# Side-chain recognition between a nanobody and a bacterial response regulator

The target was a bacterial response regulator, with the sequence: MFVSKTSPQKTAEQSEKWKNKVLWVDDRPENNVYERKAFESQGIEFSLAQSTNEAMENLKNNKYAAIISDMGRKEGSQEGYVLLEKLRKSGKQTPYFIYACSNSHEHKMMALERGAQGSTNSAQELYEMVMNRIAN

The starting nanobody, numbered sequentially rather than by an antibody scheme, was: QVQLQESGGGLVQAGGSLRLSCAGSGRTFPIEAVAWFRQAPGKEREFVSSIFHSGSLTVYRDSVKGRFTIARDNAANAVYLQMNSLKPEDTAVYYCAARSAKSRDQYWGQGTQVTVSS

The predicted pose of the binder on its target:
């Protein structure tokens, strides 16, 4: 028997759920299963979007603790920055991380200048950056 | 490019243990993760465990947590899966896979059979 006096708990749970929700934007989500399982083992729940437009629809309907985006997608080679620009123009400051093939200092600095919180090609570095930012 | 070879499979009674090894050879690129998958006959291949490049981040499917342990030996260029308290439902071909950081290419071994008898 589970006591059914959880109505306030349901509301509180919904107001806190975004703190463990991350949006992952990648037109080939099968390529980030290893990464997603590492985050999920720590209680992270993902929404997956395969395009900038789909990501914007998710953002309209949901609050997220962070966004992870690839750089190139089917619709363009710089879609990681296209999405970031749209997000920041809308006034949202959601932590944003680029997961891309380059790990060069120049590309990492460019991501920061454009308003991302980090950029990496390393799954472990991505995990550490995102989890550190979500934890504050 | 990267060649992976599994070993350590075999027949074992329920409750027993096996240690699988995944040894890498050939040309290397930055490898960000090594994982074990398994596939029973007629079933889809399923994730078992993974370990990332530093060895400090490990992931396990729920049904093997506490029974299986993954570890990395970078000097030997090898990853191990210690499987304890084996159950008949652990019977499968076990594959190791490695994933490169740069290209996200995935490299697969040929598999090693694990059979757990009741």
């Amino acid at each position: 028997m589970f006591v059914s006096k959880t109505s306030p708990q349901k509301t509180a749970e919904q107001s806190e759920k975004w703190k463990n929700k991350v949006l992952w934007v990648d037109d080939r989500p099968e390529n980030n299963v290893y990464e997603r399982k590492a985050f999920e083992s720590q209680g992270i729940e993902f929404s997956l979007a395969q395009s900038t437009n789909e990501a914007m629809e998710n953002l309209k309907n949901n609050k997220y603790a962070a966004i992870i985006s690839d750089m190139g997608r089917k619709e363009g080679s710089q879609e990681g920055y296209v999405l970031l620009e749209k997000l920041r123009k809308s006034g949202k400051q959601t932590p944003y991380f680029i997961y891309a093939c380059s790990n060069s200092h120049e590309h990492k600095m460019m991501a920061l200048e454009r308003g991302a919180q980090g950029s990496t090609n390393s799954a472990q570095e991505l995990y550490e950056m995102v989890m550190n930012r979500i934890a504050n | 490019q990267v060649q992976l070879q599994e070993s350590g499979g075999g027949l074992v009674q329920a409750g027993g243990s096996l240690r699988l090894s995944c040894a890498g050879s050939g040309r290397t690129f930055p490898i960000e993760a090594v994982a074990w998958f398994r596939q029973a006959p007629g079933k889809e291949r399923e994730f078992v465990s993974s370990i990332f490049h530093s060895g400090s981040l490990t992931v396990y499917r729920d049904s093997v947590k506490g029974r299986f342990t993954i570890a990395r030996d970078n000097a030997a260029n090898a990853v191990y899966l210690q499987m304890n308290s084996l159950k008949p439902e652990d019977t499968a071909v076990y594959y190791c896979a490695a994933r490169s950081a740069k290209s996200r290419d995935q490299y697969w071994g040929q598999g090693t059979q694990v059979t757990v008898s009741s």

All structures and outcomes described here were computed, and none was measured.

## The CDR loops against the target's Glu35, Gln124 and Tyr127

The first mutant carried Arg99→Gly in the binder's CDR3, and computed binding fell sharply from that of the starting design, which served as the reference. The arginine had formed a salt bridge with the target's Glu35, hydrogen-bonded to the backbone of its Asn31 and rested against its Tyr34. Glycine has no side chain to do any of this, and the mutant could not be placed reliably on the target.

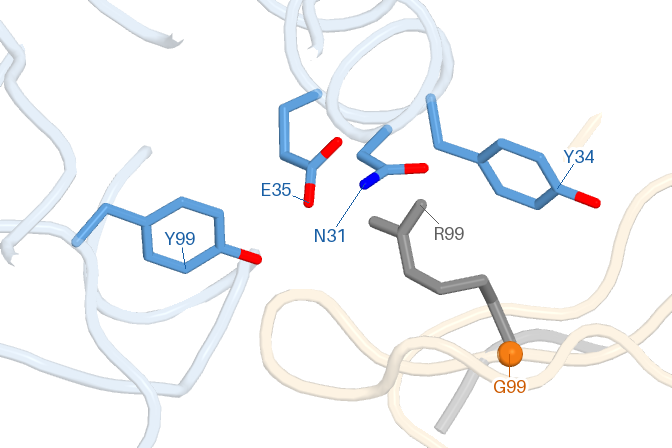
Arg99→Gly laid onto the reference pose, with the old side chain gray, the new residue orange and target Asn31, Tyr34, Glu35 and Tyr99 blue. Throughout, dashed lines are the polar contacts of just the one model drawn; a bond that most other predictions lack is treated as absent in the text.

Glu32→Arg, in CDR1, was predicted to impair binding severely. The glutamate had hydrogen-bonded to the target's Tyr99 and touched its Ala123, while lying close to the like charge of its Glu35. Reversing the charge might have relieved that repulsion, but no dependable pose emerged. The carboxylate's ability to accept hydrogen bonds may have mattered more.

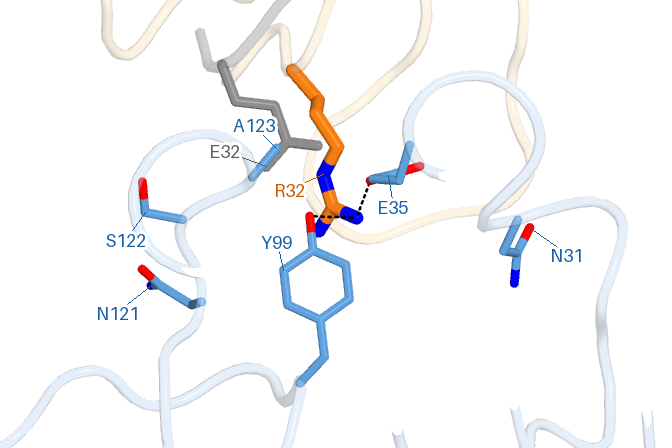
Glu32→Arg near target Glu35, Tyr99, Ser122 and Ala123.

With Ser56→Arg in CDR2, computed binding went down. The serine had made a hydrogen bond to the target's Gln124, and the mutant's placement was uncertain. Giving up that short polar contact was a plausible cost in this reference.

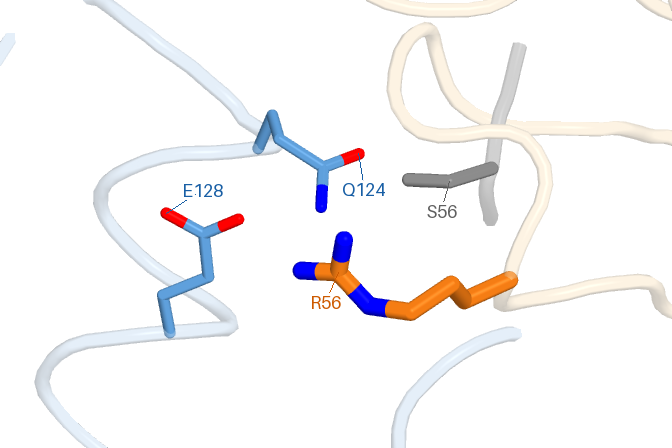
Ser56→Arg with target Gln124 and Glu128.

The Arg99→Tyr mutant came out far behind in the prediction, without a well-defined binding mode. Tyrosine offers bulk and a hydroxyl group, but it cannot replace the salt bridge to the target's Glu35. Size alone seemed insufficient here.

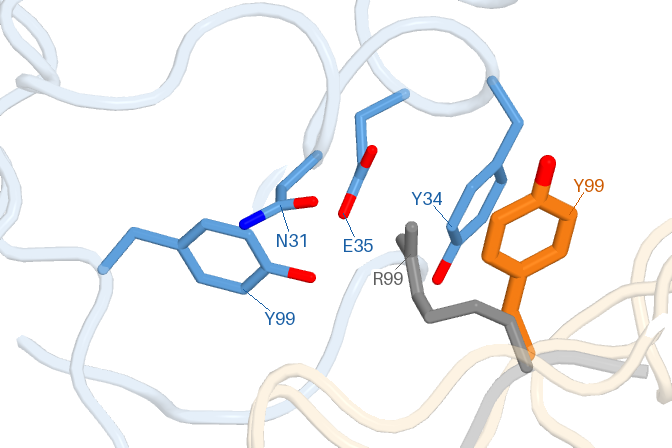
Arg99→Tyr among target Asn31, Tyr34, Glu35 and Tyr99.

Leu57→Met, in CDR2, was predicted to impair binding. Leucine had lain against the target's Tyr127, whereas the methionine mutant settled into no clear pose. Both residues are hydrophobic, so the longer, more flexible chain may simply have fitted less well.

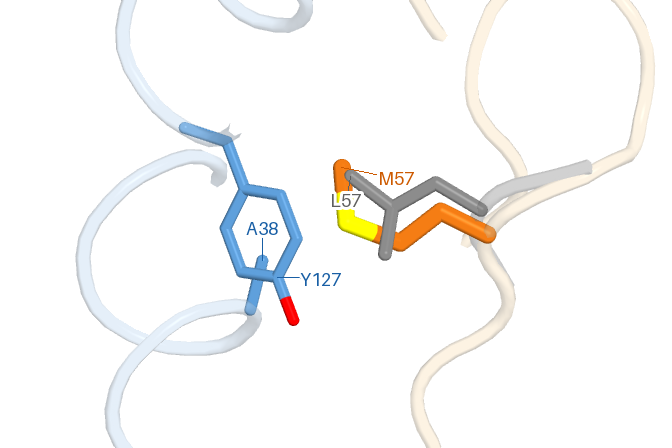
Leu57→Met beside target Ala38 and Tyr127.

Computed binding dropped steeply with Glu32→Met, and the complex was again poorly defined. Methionine removed the charge near the target's Glu35, but also the carboxylate that had bonded to its Tyr99. Together with the arginine result, this suggested that the glutamate contributed more than its awkward neighbor cost.

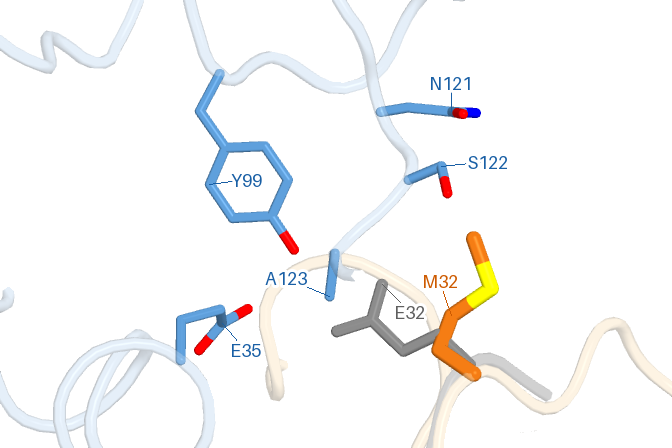
Glu32→Met near target Glu35, Tyr99, Ser122 and Ala123.

Leu57→Phe came out behind in the prediction. The ring kept leucine's contact with the target's Tyr127 and also reached its Ala38 and Gln124. Touching more residues thus brought no benefit, and the contacts did not explain the decline.

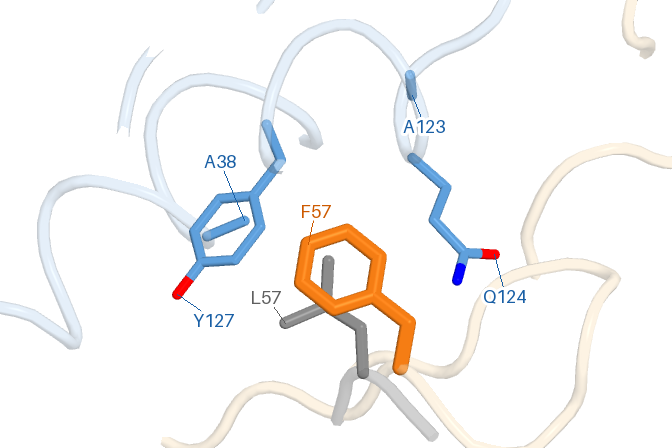
Leu57→Phe among target Ala38, Ala123, Gln124 and Tyr127.

His53→Val, also in CDR2, was predicted to improve binding, and this mutant became the reference. Histidine had only grazed the target's Ser122 and Gln124, and valine made no lasting contact at all. Any benefit was probably indirect, perhaps through the shape of the loop.

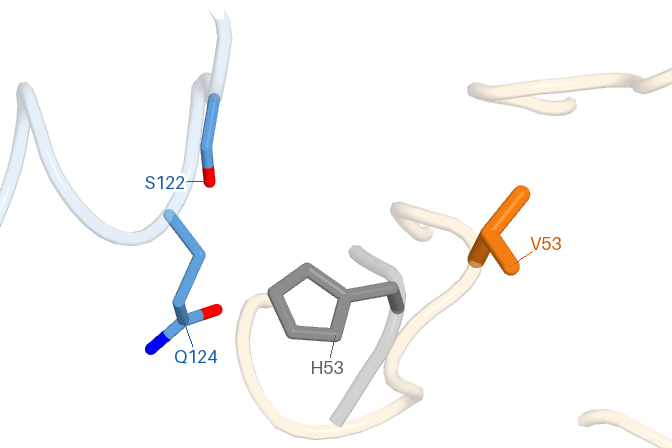
His53→Val near target Ser122 and Gln124.

On the new reference, Arg99→Pro sent computed binding far down. Proline could supply neither the salt bridge to the target's Glu35 nor the hydrogen bond to its Asn31 backbone, and the prediction found no trustworthy arrangement of the two proteins.

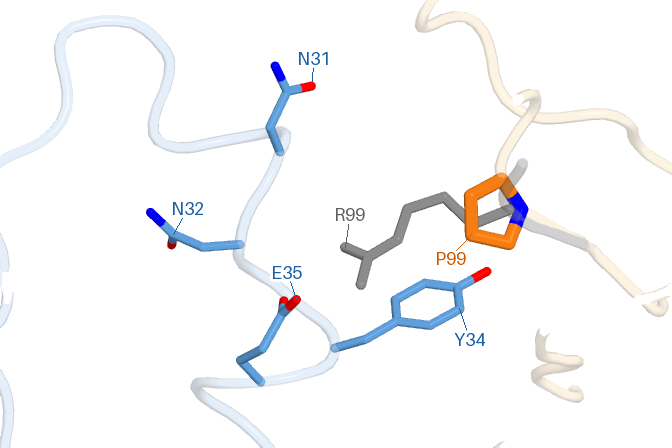
Arg99→Pro laid onto the reference pose, with target Asn31, Asn32, Tyr34 and Glu35.

Arg99→Gly, repeated with Val53 present, also finished far behind in the prediction. The arginine's contacts again gave way to an uncertain pose. Glycine, tyrosine and proline have little in common, so their shared outcome pointed to a need for the long, positively charged side chain.

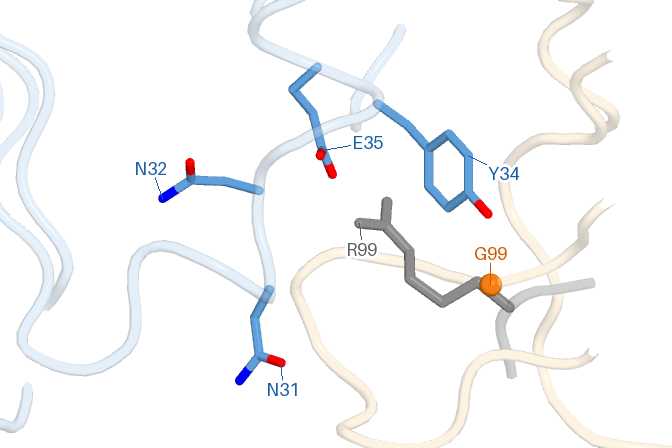
Arg99→Gly with target Asn31, Asn32, Tyr34 and Glu35.

Leu57→Pro left computed binding about level, and the reference was retained. Leucine had touched the target's Gln124 and Tyr127, while proline touched its Ala38 and Tyr127. The binder's Phe52 exchanged the target's Tyr34 for Ala38 and Gln124, and the binder's Glu32 reached the target's Ser122. These gains and losses apparently balanced.

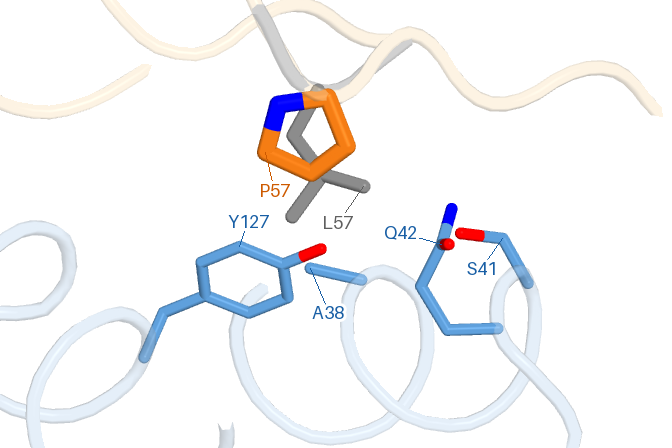
Leu57→Pro with the earlier binder laid onto the new pose, near target Ala38, Ser41, Gln42 and Tyr127.

## Around the target's Tyr34

Ala97→Lys, at the base of CDR3, was predicted to impair binding greatly. Alanine had just brushed the target's Tyr34, and with lysine the binder had no convincing placement. A long, charged chain probably found too little room beside the ring.

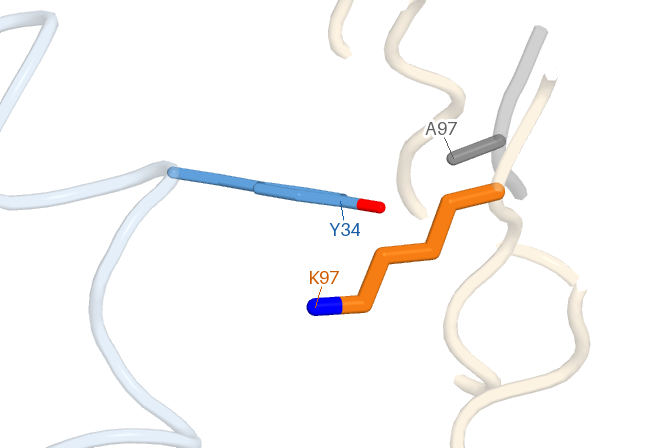
Ala97→Lys beside target Tyr34.

Computed binding went up with Ala33→Val in CDR1, and the substitution joined Val53 in the reference. Both residues contacted the target's Tyr34, but valine offered more nonpolar surface. The binder's Glu32 gained hydrogen bonds to the target's Ser122 and Ala123 backbone and no longer lay near its Glu35, while the binder's Arg104 stopped leaning on the target's Tyr99. A snugger fit and a better-placed glutamate could both have contributed.

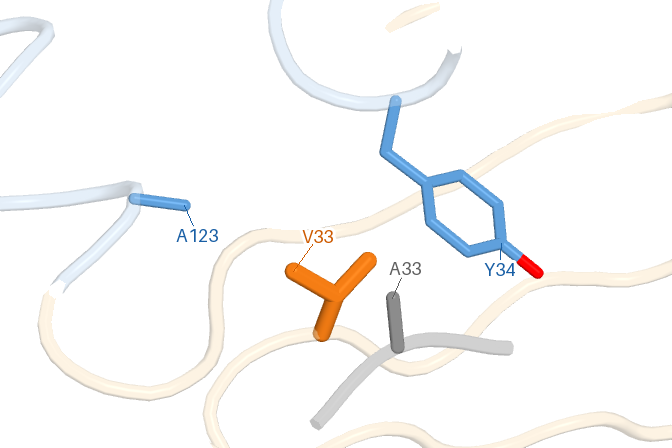
Ala33→Val with target Tyr34 and Ala123.

The CDR3 mutant Gln106→Trp fell far behind in the prediction. Glutamine had both touched the target's Tyr34 and hydrogen-bonded to it. Two aromatic rings can associate well, but this mutant yielded no reliable complex, suggesting that the slimmer polar side chain suited the space.

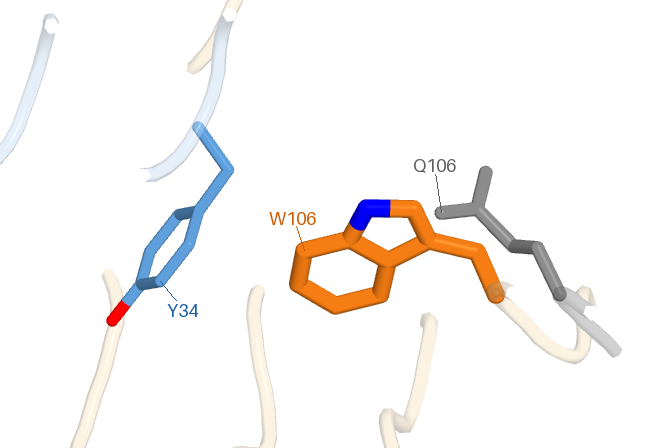
Gln106→Trp beside target Tyr34.

## CDR2 along the target's Gln124 helix

Ser56→Arg, now made alongside Val33 and Val53, was predicted to improve binding and was carried forward. Neither serine nor arginine held a persistent target contact, so this time there was no serine hydrogen bond to lose, which may explain the reversal. The backbones of the binder's Val53 and Ser54 gained hydrogen bonds to the target's Gln124, and Val53 also nestled against it. The benefit appeared to come through the loop as a whole.

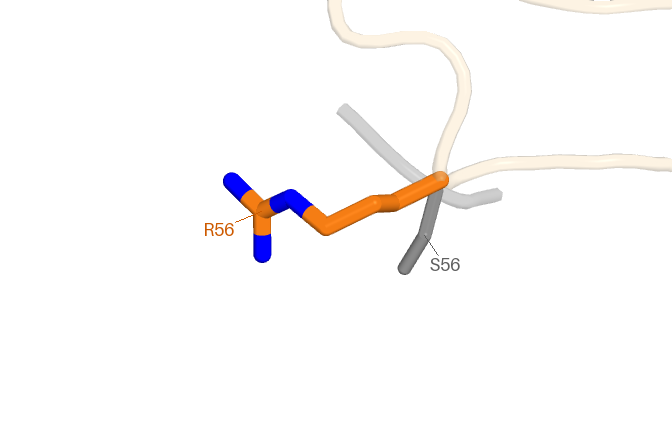
Ser56→Arg, with no target residue close enough to be drawn.

Leu57→Pro, retried on this reference, came out ahead in the prediction and was kept. Proline preserved leucine's contacts with the target's Ala38 and Tyr127. The binder's Phe52 now reached Tyr127 too, while its Ser54 touched the target's Gln124 and its Arg56 backbone hydrogen-bonded to that residue. The binder's Arg99 lost contact with the target's Tyr34. Proline restricts the backbone and may have steadied a loop arrangement that was not favored when it was first tried.

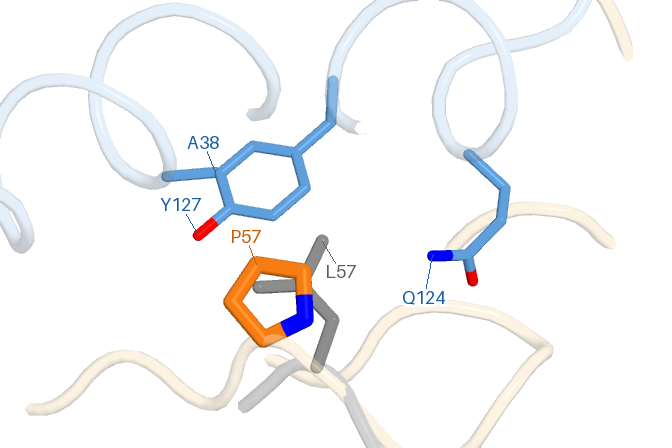
Leu57→Pro among target Ala38, Gln124 and Tyr127.

## The target helix bearing Tyr34, Lys37 and Ala38

Ala35→Met in the binder drove computed binding steeply down. Methionine touched the target's Tyr34, as alanine had, but the binder's Gln106 lost both its hydrogen bond and its close contact with that tyrosine. The larger side chain probably crowded out its neighbor.

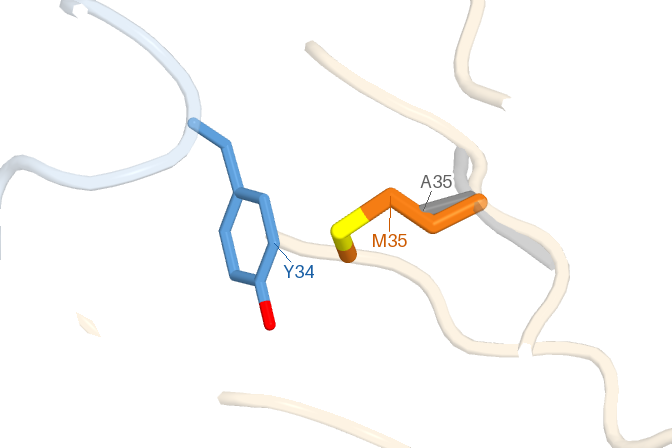
Ala35→Met beside target Tyr34.

Val59→Tyr, in CDR2, was predicted to weaken binding markedly. Valine had covered the target's Lys37 and Ala38, whereas tyrosine kept only Lys37. The binder's Phe47 newly touched the target's Val33, and the binder's Thr58 backbone bonded to the target's Ser41. These additions did not compensate, and may have reflected a shift forced by the bulky ring.

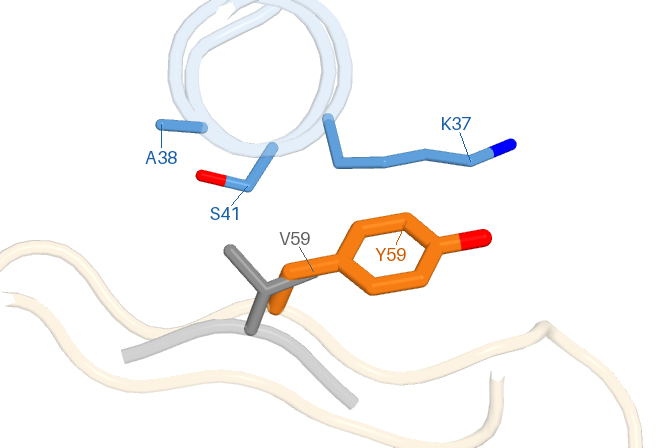
Val59→Tyr with target Lys37, Ala38 and Ser41.

## What the target asks of a binder

The best design combined Ala33→Val, His53→Val, Ser56→Arg and Leu57→Pro. It came out far ahead of the start in the prediction, with a confidently modelled interface.

Its sequence was: QVQLQESGGGLVQAGGSLRLSCAGSGRTFPIEVVAWFRQAPGKEREFVSSIFVSGRPTVYRDSVKGRFTIARDNAANAVYLQMNSLKPEDTAVYYCAARSAKSRDQYWGQGTQVTVSS

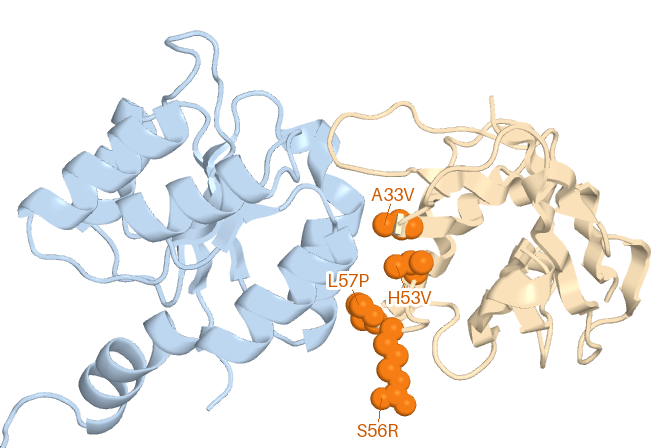
The final complex, with the target pale blue, the binder pale orange and the side chains that differ from the start as orange spheres.

The predictions favored a close-fitting enclosure for the target's Tyr34, formed by the binder's Val33, Ala35, Phe37, Phe47 and Phe52, with Gln106 adding a hydrogen bond. The small step to valine at 33 was rewarded, and the binder's Val59 suited the adjoining surface of target Lys37 and Ala38.

They also favored two charged binder residues: Arg99, paired with the target's Glu35, and Glu32, which ended up hydrogen-bonded to the target's Ser122 and the backbone of Ala123 and Gln124. The binder's Lys102 formed another salt bridge, with the target's Asp26, although no mutant tested its importance.

In CDR2, the preferred arrangement offered backbone hydrogen bonds from positions 53, 54 and 56 to the target's Gln124, and set the compact Pro57 against its Ala38 and Tyr127. Arg56 and Pro57 helped only after other substitutions were in place, so their predicted value depended on context.

The changes to avoid, according to the predictions, were replacing the binder's Glu32 or Arg99, putting methionine or phenylalanine at 57, and adding large side chains at binder positions 35, 59, 97 or 106.